The binder covers a surface of a putative pterin-4-alpha-carbinolamine dehydratase from Pontibacillus where the edge of a β-strand and its flanking loops lie beside a helix. The starting design, a 63-residue minibinder, pairs its first strand with that edge and rests its own helix against the target's.

Target sequence: MSTLSQTEIKQKHEDIPQWEVKDEVEIERVYTFAQYKDGLEFVQQIGTIADEKDHHPSIRLEYKEVIVALTSHDVGGLTNRDFDLAQRFDEVYENRK

Starting binder sequence: MIYLRFPGDKEIRAKRESKKTFLLIIRKNGKTYKAYFEVKDKKNIFREPLEALLKAAEFLGLN

Predicted structure:
């Protein structure tokens, strides 16, 4: 398995437009919440999904934000797994509204 | 890495050190506390350390 090309990243990014692509090796999104407890609950939800997929993000809980970053450390860049997991996290976030 | 900020100058994090171990780091008012945590069920690689961090925060009065 190898990292995605720049063209493939641009195509996959269309499915998760609120994520930022960083240096072609990492994707990151800031999720916002009205209350701290909602962000904490979201962290627990995405942590469960990460366990199910055996692919784990970097998660940072602030007061009204959760910052999530994804990369495939085993290949040193972005793969389909990163984008698939990001889409799932976005679905969870949208379903909470 | 899992990083949790709490109100005030308080934060906790779990840094993965190996397949089943995390270094738990708690910072409160400029002081740092560290402890190792071993995951019992590898199906819960994030769930277990997250629960441990939340219990530590409650026990230490960080929330």
């Amino acid at each position: 398995m190898s990292t995605l090309s720049q063209t493939e990243i641009k195509q996959k990014h269309e499915d998760i437009p609120q994520w930022e692509v960083k240096d072609e090796v990492e994707i990151e999104r800031v999720y916002t919440f009205a209350q701290y407890k909602d962000g904490l609950e979201f962290v627990q939800q995405i942590g469960t999904i990460a366990d199910e997929k055996d692919h784990h993000p970097s998660i940072r809980l602030e007061y009204k934000e959760v910052i999530v970053a994804l990369t495939s450390h085993d290949v040193g860049g972005l793969t389909n797994r990163d984008f698939d997991l990001a889409q799932r996290f976005d679905e969870v976030y949208e379903n909470r509204k | 890495m899992i990083y949790l900020r709490f109100p005030g100058d308080k934060e906790i994090r779990a840094k993965r050190e190996s397949k089943k171990t995390f270094l738990l780091i708690i910072r409160k008012n400029g002081k740092t506390y560290k402890a190792y945590f071993e995951v019992k069920d590898k199906k819960n690689i994030f769930r277990e350390p997250l629960e441990a961090l939340l219990k530590a925060a409650e026990f230490l009065g960080l929330n």

All structures and binding effects described here are computed, not measured. Each step alters the incumbent, the best design so far, and changes are carried forward only when they improve on it.

## Step 1: Leu4→Tyr

Leu4, in the binder's first strand, lies against target Leu61. With Leu4→Tyr, predicted binding goes down sharply. The variant has no reliable modelled position on the target, perhaps because a large ring with a polar tip fits poorly where leucine sat.

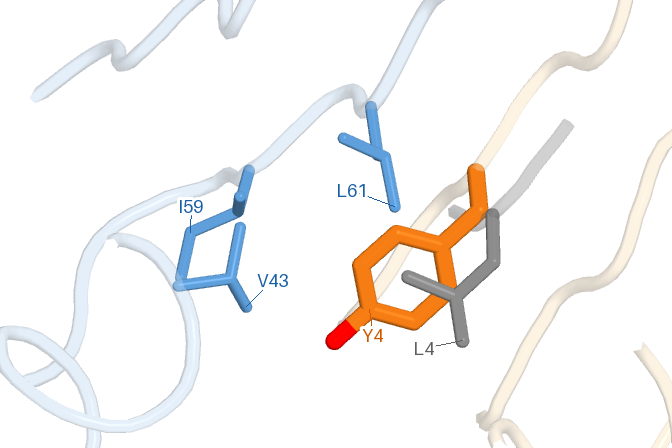
Binder change Leu4→Tyr, with the old side chain in gray, the new one in orange, and target Val43, Ile59 and Leu61 in blue. Dashes in these pictures mark polar contacts in a single prediction; a bond that most other predictions lack is treated as absent in the text.

## Step 2: Arg47→Asp

Arg47, in the binder's helix, makes a backbone hydrogen bond to target Asp51. The Arg47→Asp variant is predicted to underperform the incumbent by a wide margin. No dependable complex emerges, and repulsion between the new carboxylate and Asp51 is a plausible cause.

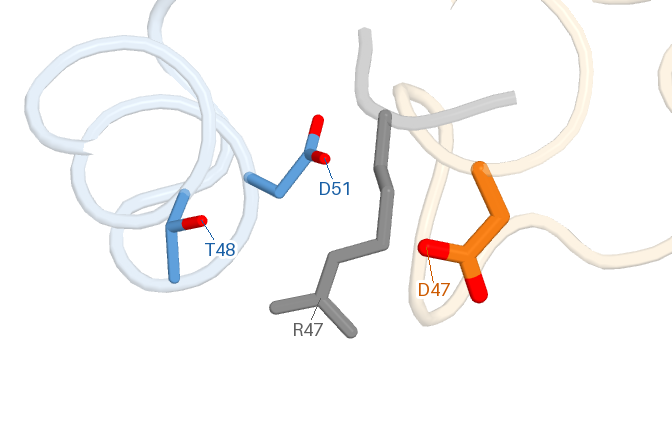
Arg47→Asp, overlaid on the earlier design's pose, with target Thr48 and Asp51.

## Step 3: Ile45→Val/Leu50→Glu

Binder loop residue Ile45 touches target His56 and makes a backbone hydrogen bond to Asp51, while Leu50, in the binder's helix, rests on target Val43 and Gln44. For Ile45→Val/Leu50→Glu, computed binding strength shrinks greatly, and the binder's placement becomes uncertain. Burying a charge against Val43 could be costly, but the effects of the two changes cannot be separated.

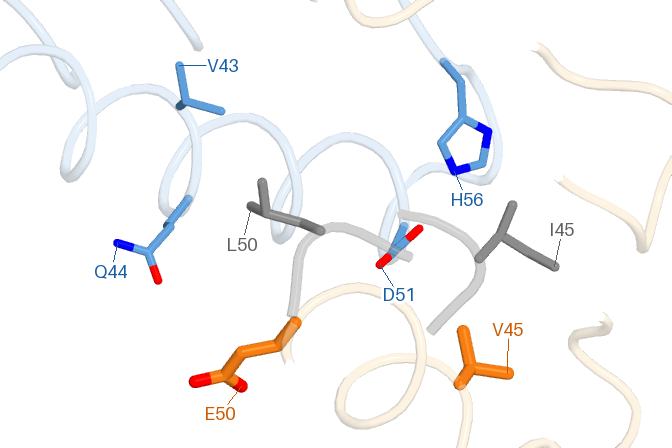
Ile45→Val/Leu50→Glu, overlaid on the earlier design's pose, with target Val43, Gln44, Asp51 and His56.

## Step 4: Phe46→Lys

Phe46, in the binder's helix, nestles against target Gly47, His56, Pro57 and Ile59 and makes a backbone hydrogen bond to Asp51. Given Phe46→Lys, predicted binding stays about level, so the incumbent stands.

Lysine only grazes His56. Binder Ile45 loses its contacts, Arg47 trades its hydrogen bond to target Asp51 for packing, and Met1 gains a backbone hydrogen bond to target Ser58. These contacts do not explain why so much loss costs so little.

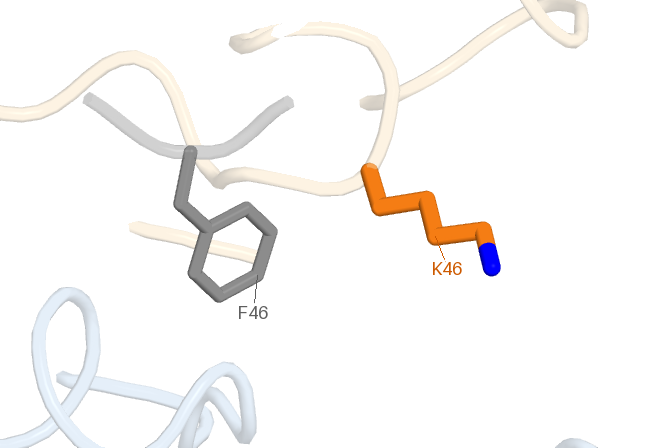
Phe46→Lys, with the old binder overlaid on the new pose.

## Step 5: Pro7→Glu

Pro7, in the loop after the binder's first strand, leans on target Tyr63. If Pro7→Glu is made, binding is expected to be far poorer. No convincing bound arrangement is found. Proline may both stiffen the loop and offer the aromatic ring a nonpolar face, roles that flexible, charged glutamate fills badly.

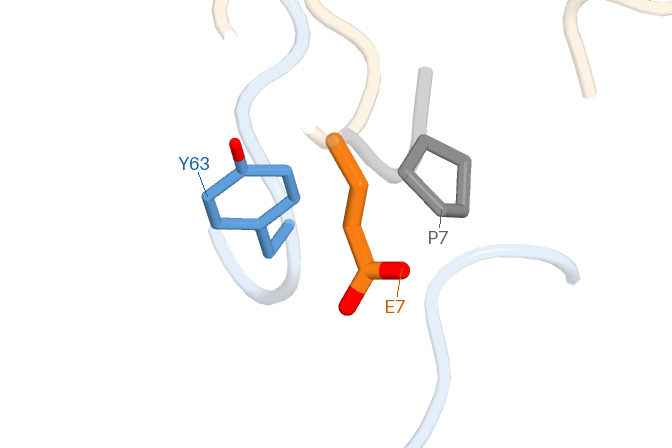
Pro7→Glu beside target Tyr63.

## Step 6: Phe46→Met

Binder Phe46 still occupies the patch formed by target Gly47, His56, Pro57 and Ile59. With Phe46→Met, predicted binding goes up, and this variant becomes the incumbent. Methionine touches the same residues and keeps the backbone hydrogen bond to Asp51. The contacts alone do not explain the gain, though a flexible nonpolar chain may follow this surface better than a rigid ring.

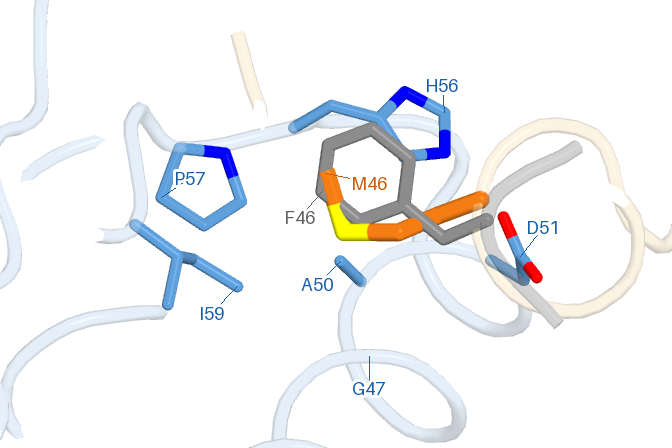
Phe46→Met among target Gly47, Ala50, Asp51, His56, Pro57 and Ile59.

## Step 7: Phe6→Lys

In the new incumbent, Phe6 of the first strand lies against target Tyr36. The Phe6→Lys variant falls far short of the incumbent in computed binding. It cannot be placed with confidence, which suggests that the nonpolar ring supports the interface, the binder's own fold, or both.

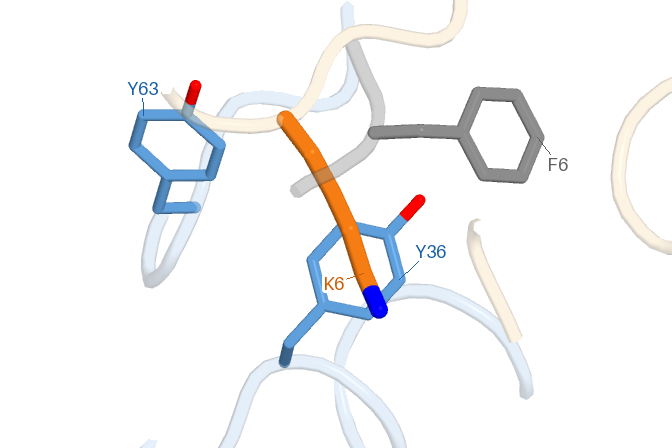
Phe6→Lys, overlaid on the earlier design's pose, with target Tyr36 and Tyr63.

## Step 8: Phe6→Tyr

Phe6→Tyr adds a hydroxyl to the binder ring that touches target Tyr36. For this variant, predicted binding strength shrinks. Tyrosine keeps that contact and adds a backbone hydrogen bond to target Tyr63, so the contacts do not account for the decline. The hydroxyl may be awkward to accommodate.

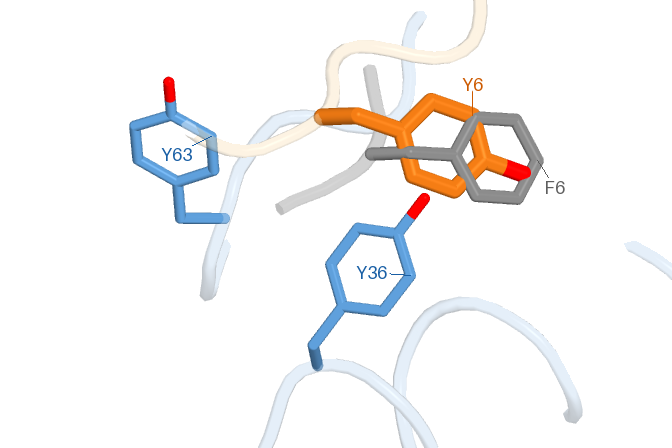
Phe6→Tyr with target Tyr36 and Tyr63.

## Step 9: Asp9→Gly/Asn44→Gly

Asp9, in the binder's second strand, only brushes target Tyr63, and binder loop residue Asn44 scarcely reaches target Asp51. Given Asp9→Gly/Asn44→Gly, modelled binding rises, and both changes join Met46 in the incumbent.

Gly9 makes a backbone hydrogen bond to Tyr63, while Gly44 stays at the fringe of Asp51. Glycine allows backbone angles that other residues resist and may let either segment settle, but neither change can be credited alone.

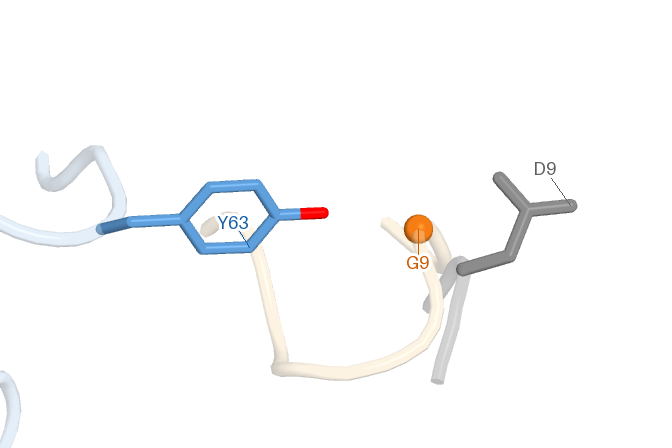
Asp9→Gly beside target Tyr63.

## Step 10: Tyr3→Phe

Binder Tyr3 pairs its backbone with those of target Ile59 and Leu61 and lies against Arg60. If Tyr3→Phe is made, binding is expected to be comparable, and the incumbent keeps tyrosine. Phenylalanine preserves all these contacts, suggesting that the backbone and ring matter more than the hydroxyl.

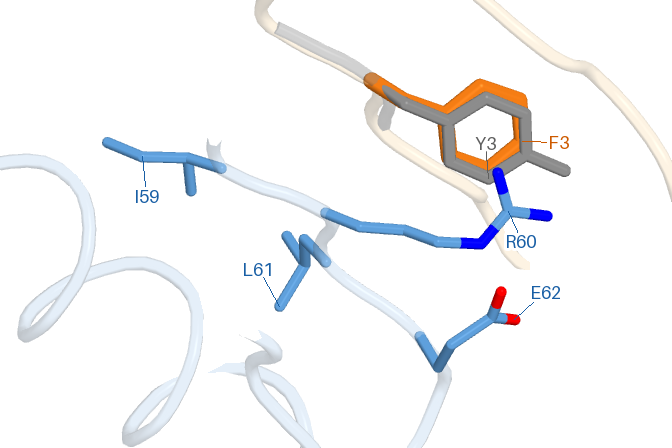
Tyr3→Phe with target Ile59, Arg60, Leu61 and Glu62.

## Step 11: Arg5→Met/Gly44→Asn

Binder Arg5 makes backbone hydrogen bonds to target Tyr36 and Leu61, lies along Glu62 and Tyr63, and forms a salt bridge with Glu62 despite the nearby positive charge of Arg60. Binder Gly44 skims target Asp51. With Arg5→Met/Gly44→Asn, predicted binding goes down steeply.

Methionine retains the backbone bonds and Tyr63 but loses Glu62, and binder Pro7 loses a contact with target Tyr36. Asn44 remains marginal to Asp51. The missing salt bridge and the loss of glycine could each contribute.

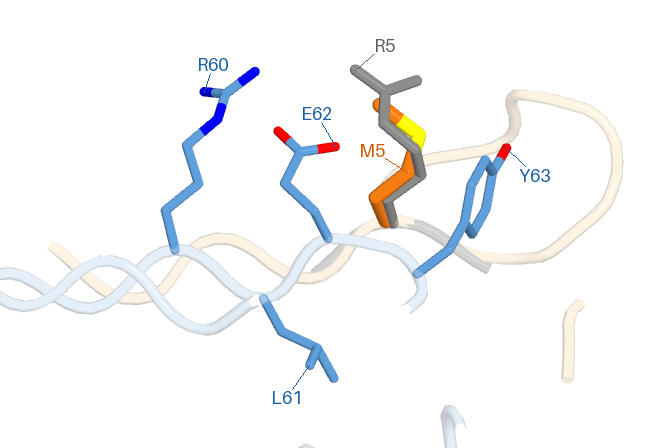
Arg5→Met with target Arg60, Leu61, Glu62 and Tyr63.

## Step 12: Gly44→Phe

Here binder Gly44, in faint contact with target Asp51, changes alone. The Gly44→Phe variant is predicted to underperform the incumbent badly. The ring hardly engages Asp51, and binder Leu50 loses its contact with target Gln44. A bulky residue in this loop may strain the backbone and shift the adjoining helix.

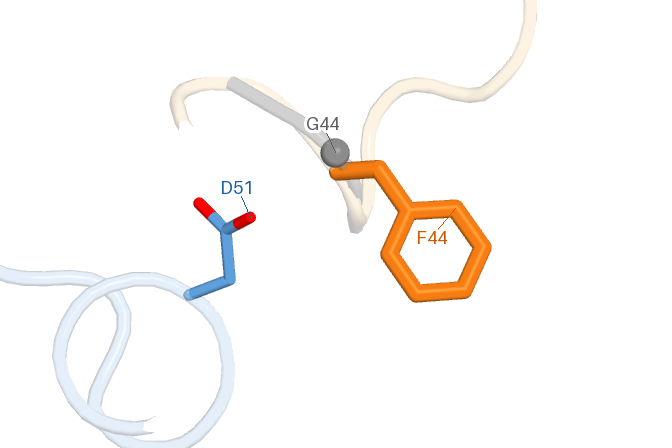
Gly44→Phe near target Asp51.

## Step 13: Met1→Ile/Gly44→Arg

Binder Met1 pairs its backbone with target Ile59, and Gly44 lies at the edge of target Asp51. For Met1→Ile/Gly44→Arg, computed binding strength shrinks greatly.

Both positions keep their contacts, and binder Arg47 even gains packing against target Thr48 and Asp51 and a salt bridge with the latter. The contacts therefore fail to explain the result. Losing glycine would fit step 12, but Ile1 may share the blame.

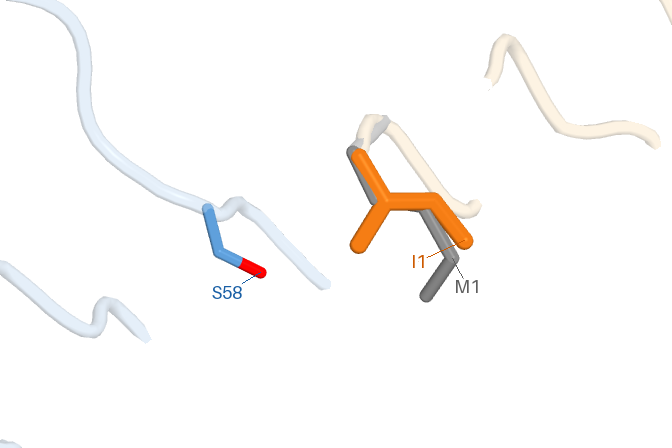
Met1→Ile beside target Ser58.

## Step 14: Phe6→Tyr

In the present incumbent, binder Phe6 only grazes target Tyr36 and Tyr63. Given Phe6→Tyr in this background, predicted binding drops. Tyrosine again makes a backbone hydrogen bond to Tyr63, and as in step 8, an extra bond does not ensure a better design.

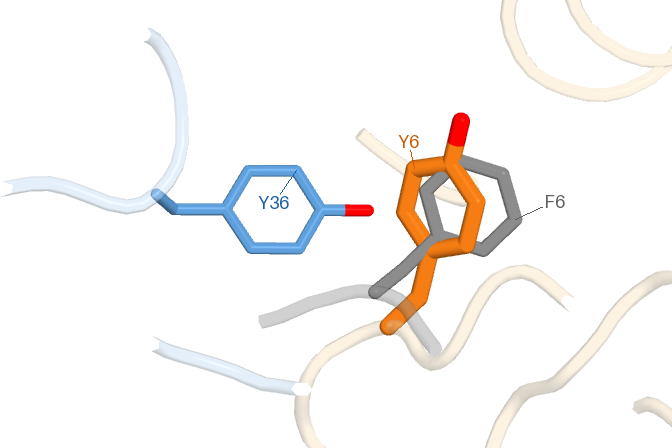
Phe6→Tyr beside target Tyr36.

## Step 15: Phe59→Glu

Phe59, in the binder's helix, has no lasting contact with the target. If Phe59→Glu is made, binding is expected to be poorer. Glutamate makes no lasting contact either, so the effect is probably indirect, perhaps through weaker packing within the binder.

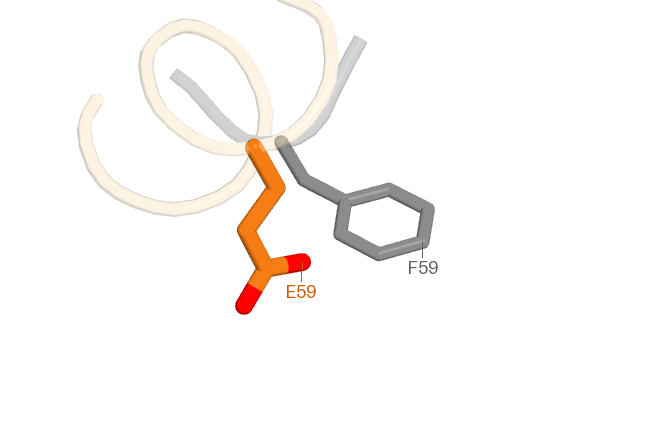
Phe59→Glu in the binder.

## Step 16: Arg5→Val

Binder Arg5, with its salt bridge to target Glu62, contact with Tyr63 and backbone bonds to Tyr36 and Leu61, now changes alone. With Arg5→Val, predicted binding goes down sharply, and no trustworthy pose remains. Valine generally suits strands, so the likelier problem is the loss of arginine's reach and charge.

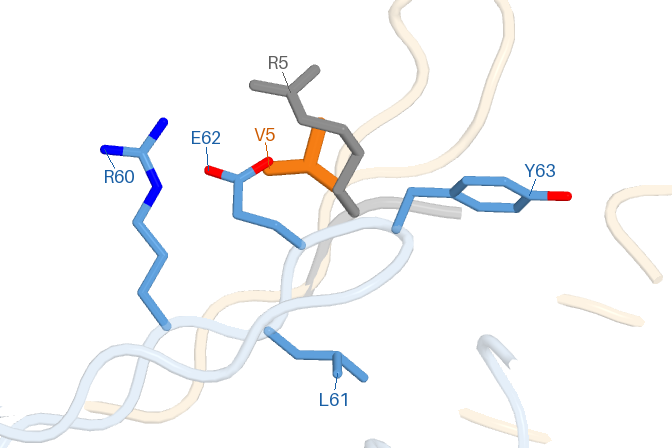
Arg5→Val with target Arg60, Leu61, Glu62 and Tyr63.

## Step 17: Arg5→Trp/Gly44→Arg

Binder Arg5 stretches along target Glu62 and Tyr63, while Gly44 brushes target Asp51. The Arg5→Trp/Gly44→Arg variant underperforms the incumbent in modelled binding.

Tryptophan keeps the backbone bonds and contacts target Tyr36, Glu62 and Tyr63, but cannot form the salt bridge. In the binder, Arg44 stays marginal, Arg47 gains contact with target Thr48, and Gly9 loses its bond to Tyr63. The decline is smaller than in steps 11 and 16, so the broad ring may partly compensate, although the paired change clouds the comparison.

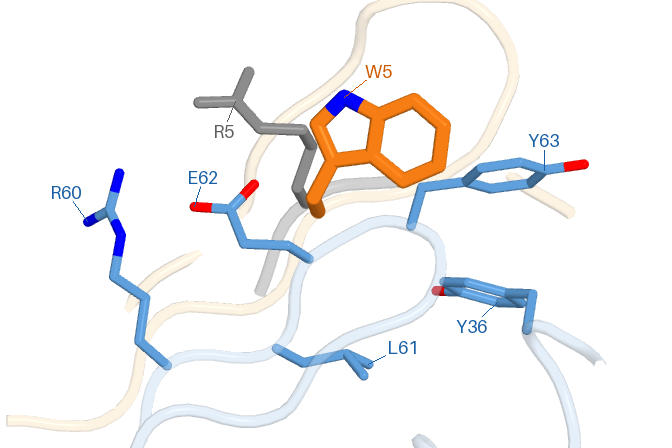
Arg5→Trp with target Tyr36, Arg60, Leu61, Glu62 and Tyr63.

## Step 18: Lys42→Ser

Lys42 sits in a binder loop and makes no consistent contact with the target. For Lys42→Ser, predicted binding strength grows, and the variant becomes the incumbent. Serine makes no such contact either, so direct interactions offer no explanation. It may favor a useful shape in the loop leading into the helix.

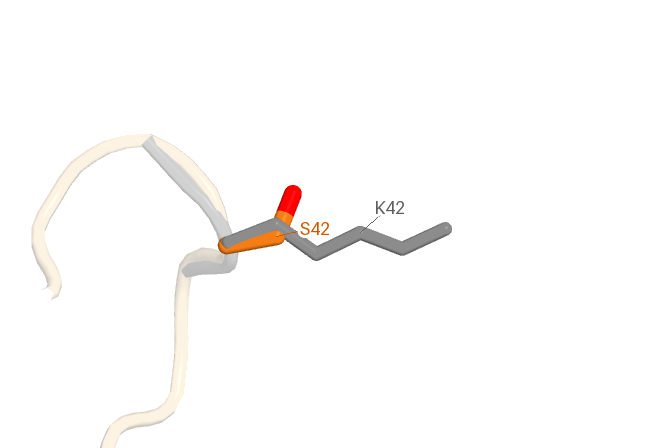
Lys42→Ser in the binder.

## What the target wants from a binder

The best design carries Asp9→Gly/Lys42→Ser/Asn44→Gly/Phe46→Met. Its interface is modelled with confidence, and it is predicted to bind far better than the starting design.

Final binder sequence: MIYLRFPGGKEIRAKRESKKTFLLIIRKNGKTYKAYFEVKDSKGIMREPLEALLKAAEFLGLN

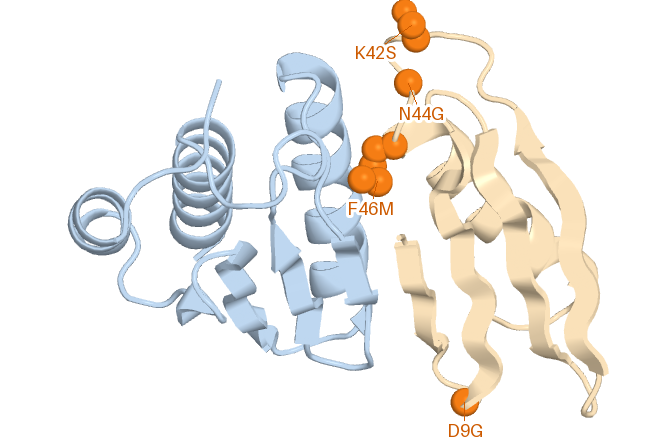
The final complex, with the target in pale blue, the binder in pale orange, and side chains that differ from the start as orange spheres.

The predictions favor a binder whose positions 1, 3 and 5 pair through the backbone with target Ile59 and Leu61. Along this stretch, position 3 accepts tyrosine or phenylalanine, while position 4 prefers leucine to tyrosine. Position 5 does best with arginine reaching target Glu62, position 6 with phenylalanine, and position 7 with proline near the target's tyrosines.

On the helical side, they favor backbone hydrogen bonds from binder positions 45 to 47 to target Asp51, together with a nonpolar face: Ile45 on target His56, Met46 on the patch around target Pro57 and Ile59, Leu50 on target Val43 and Gln44, and the untested Leu54 on target Leu40. Residues with little or no target contact also matter, with Ser42, Gly44 and Phe59 preferred in the binder. Gly9 is supported only in combination with Gly44.

The predictions argue against acidic residues at binder positions 7, 47 and 59, and possibly 50, against lysine or tyrosine at 6, against a short side chain at 5, and against bulk at 44.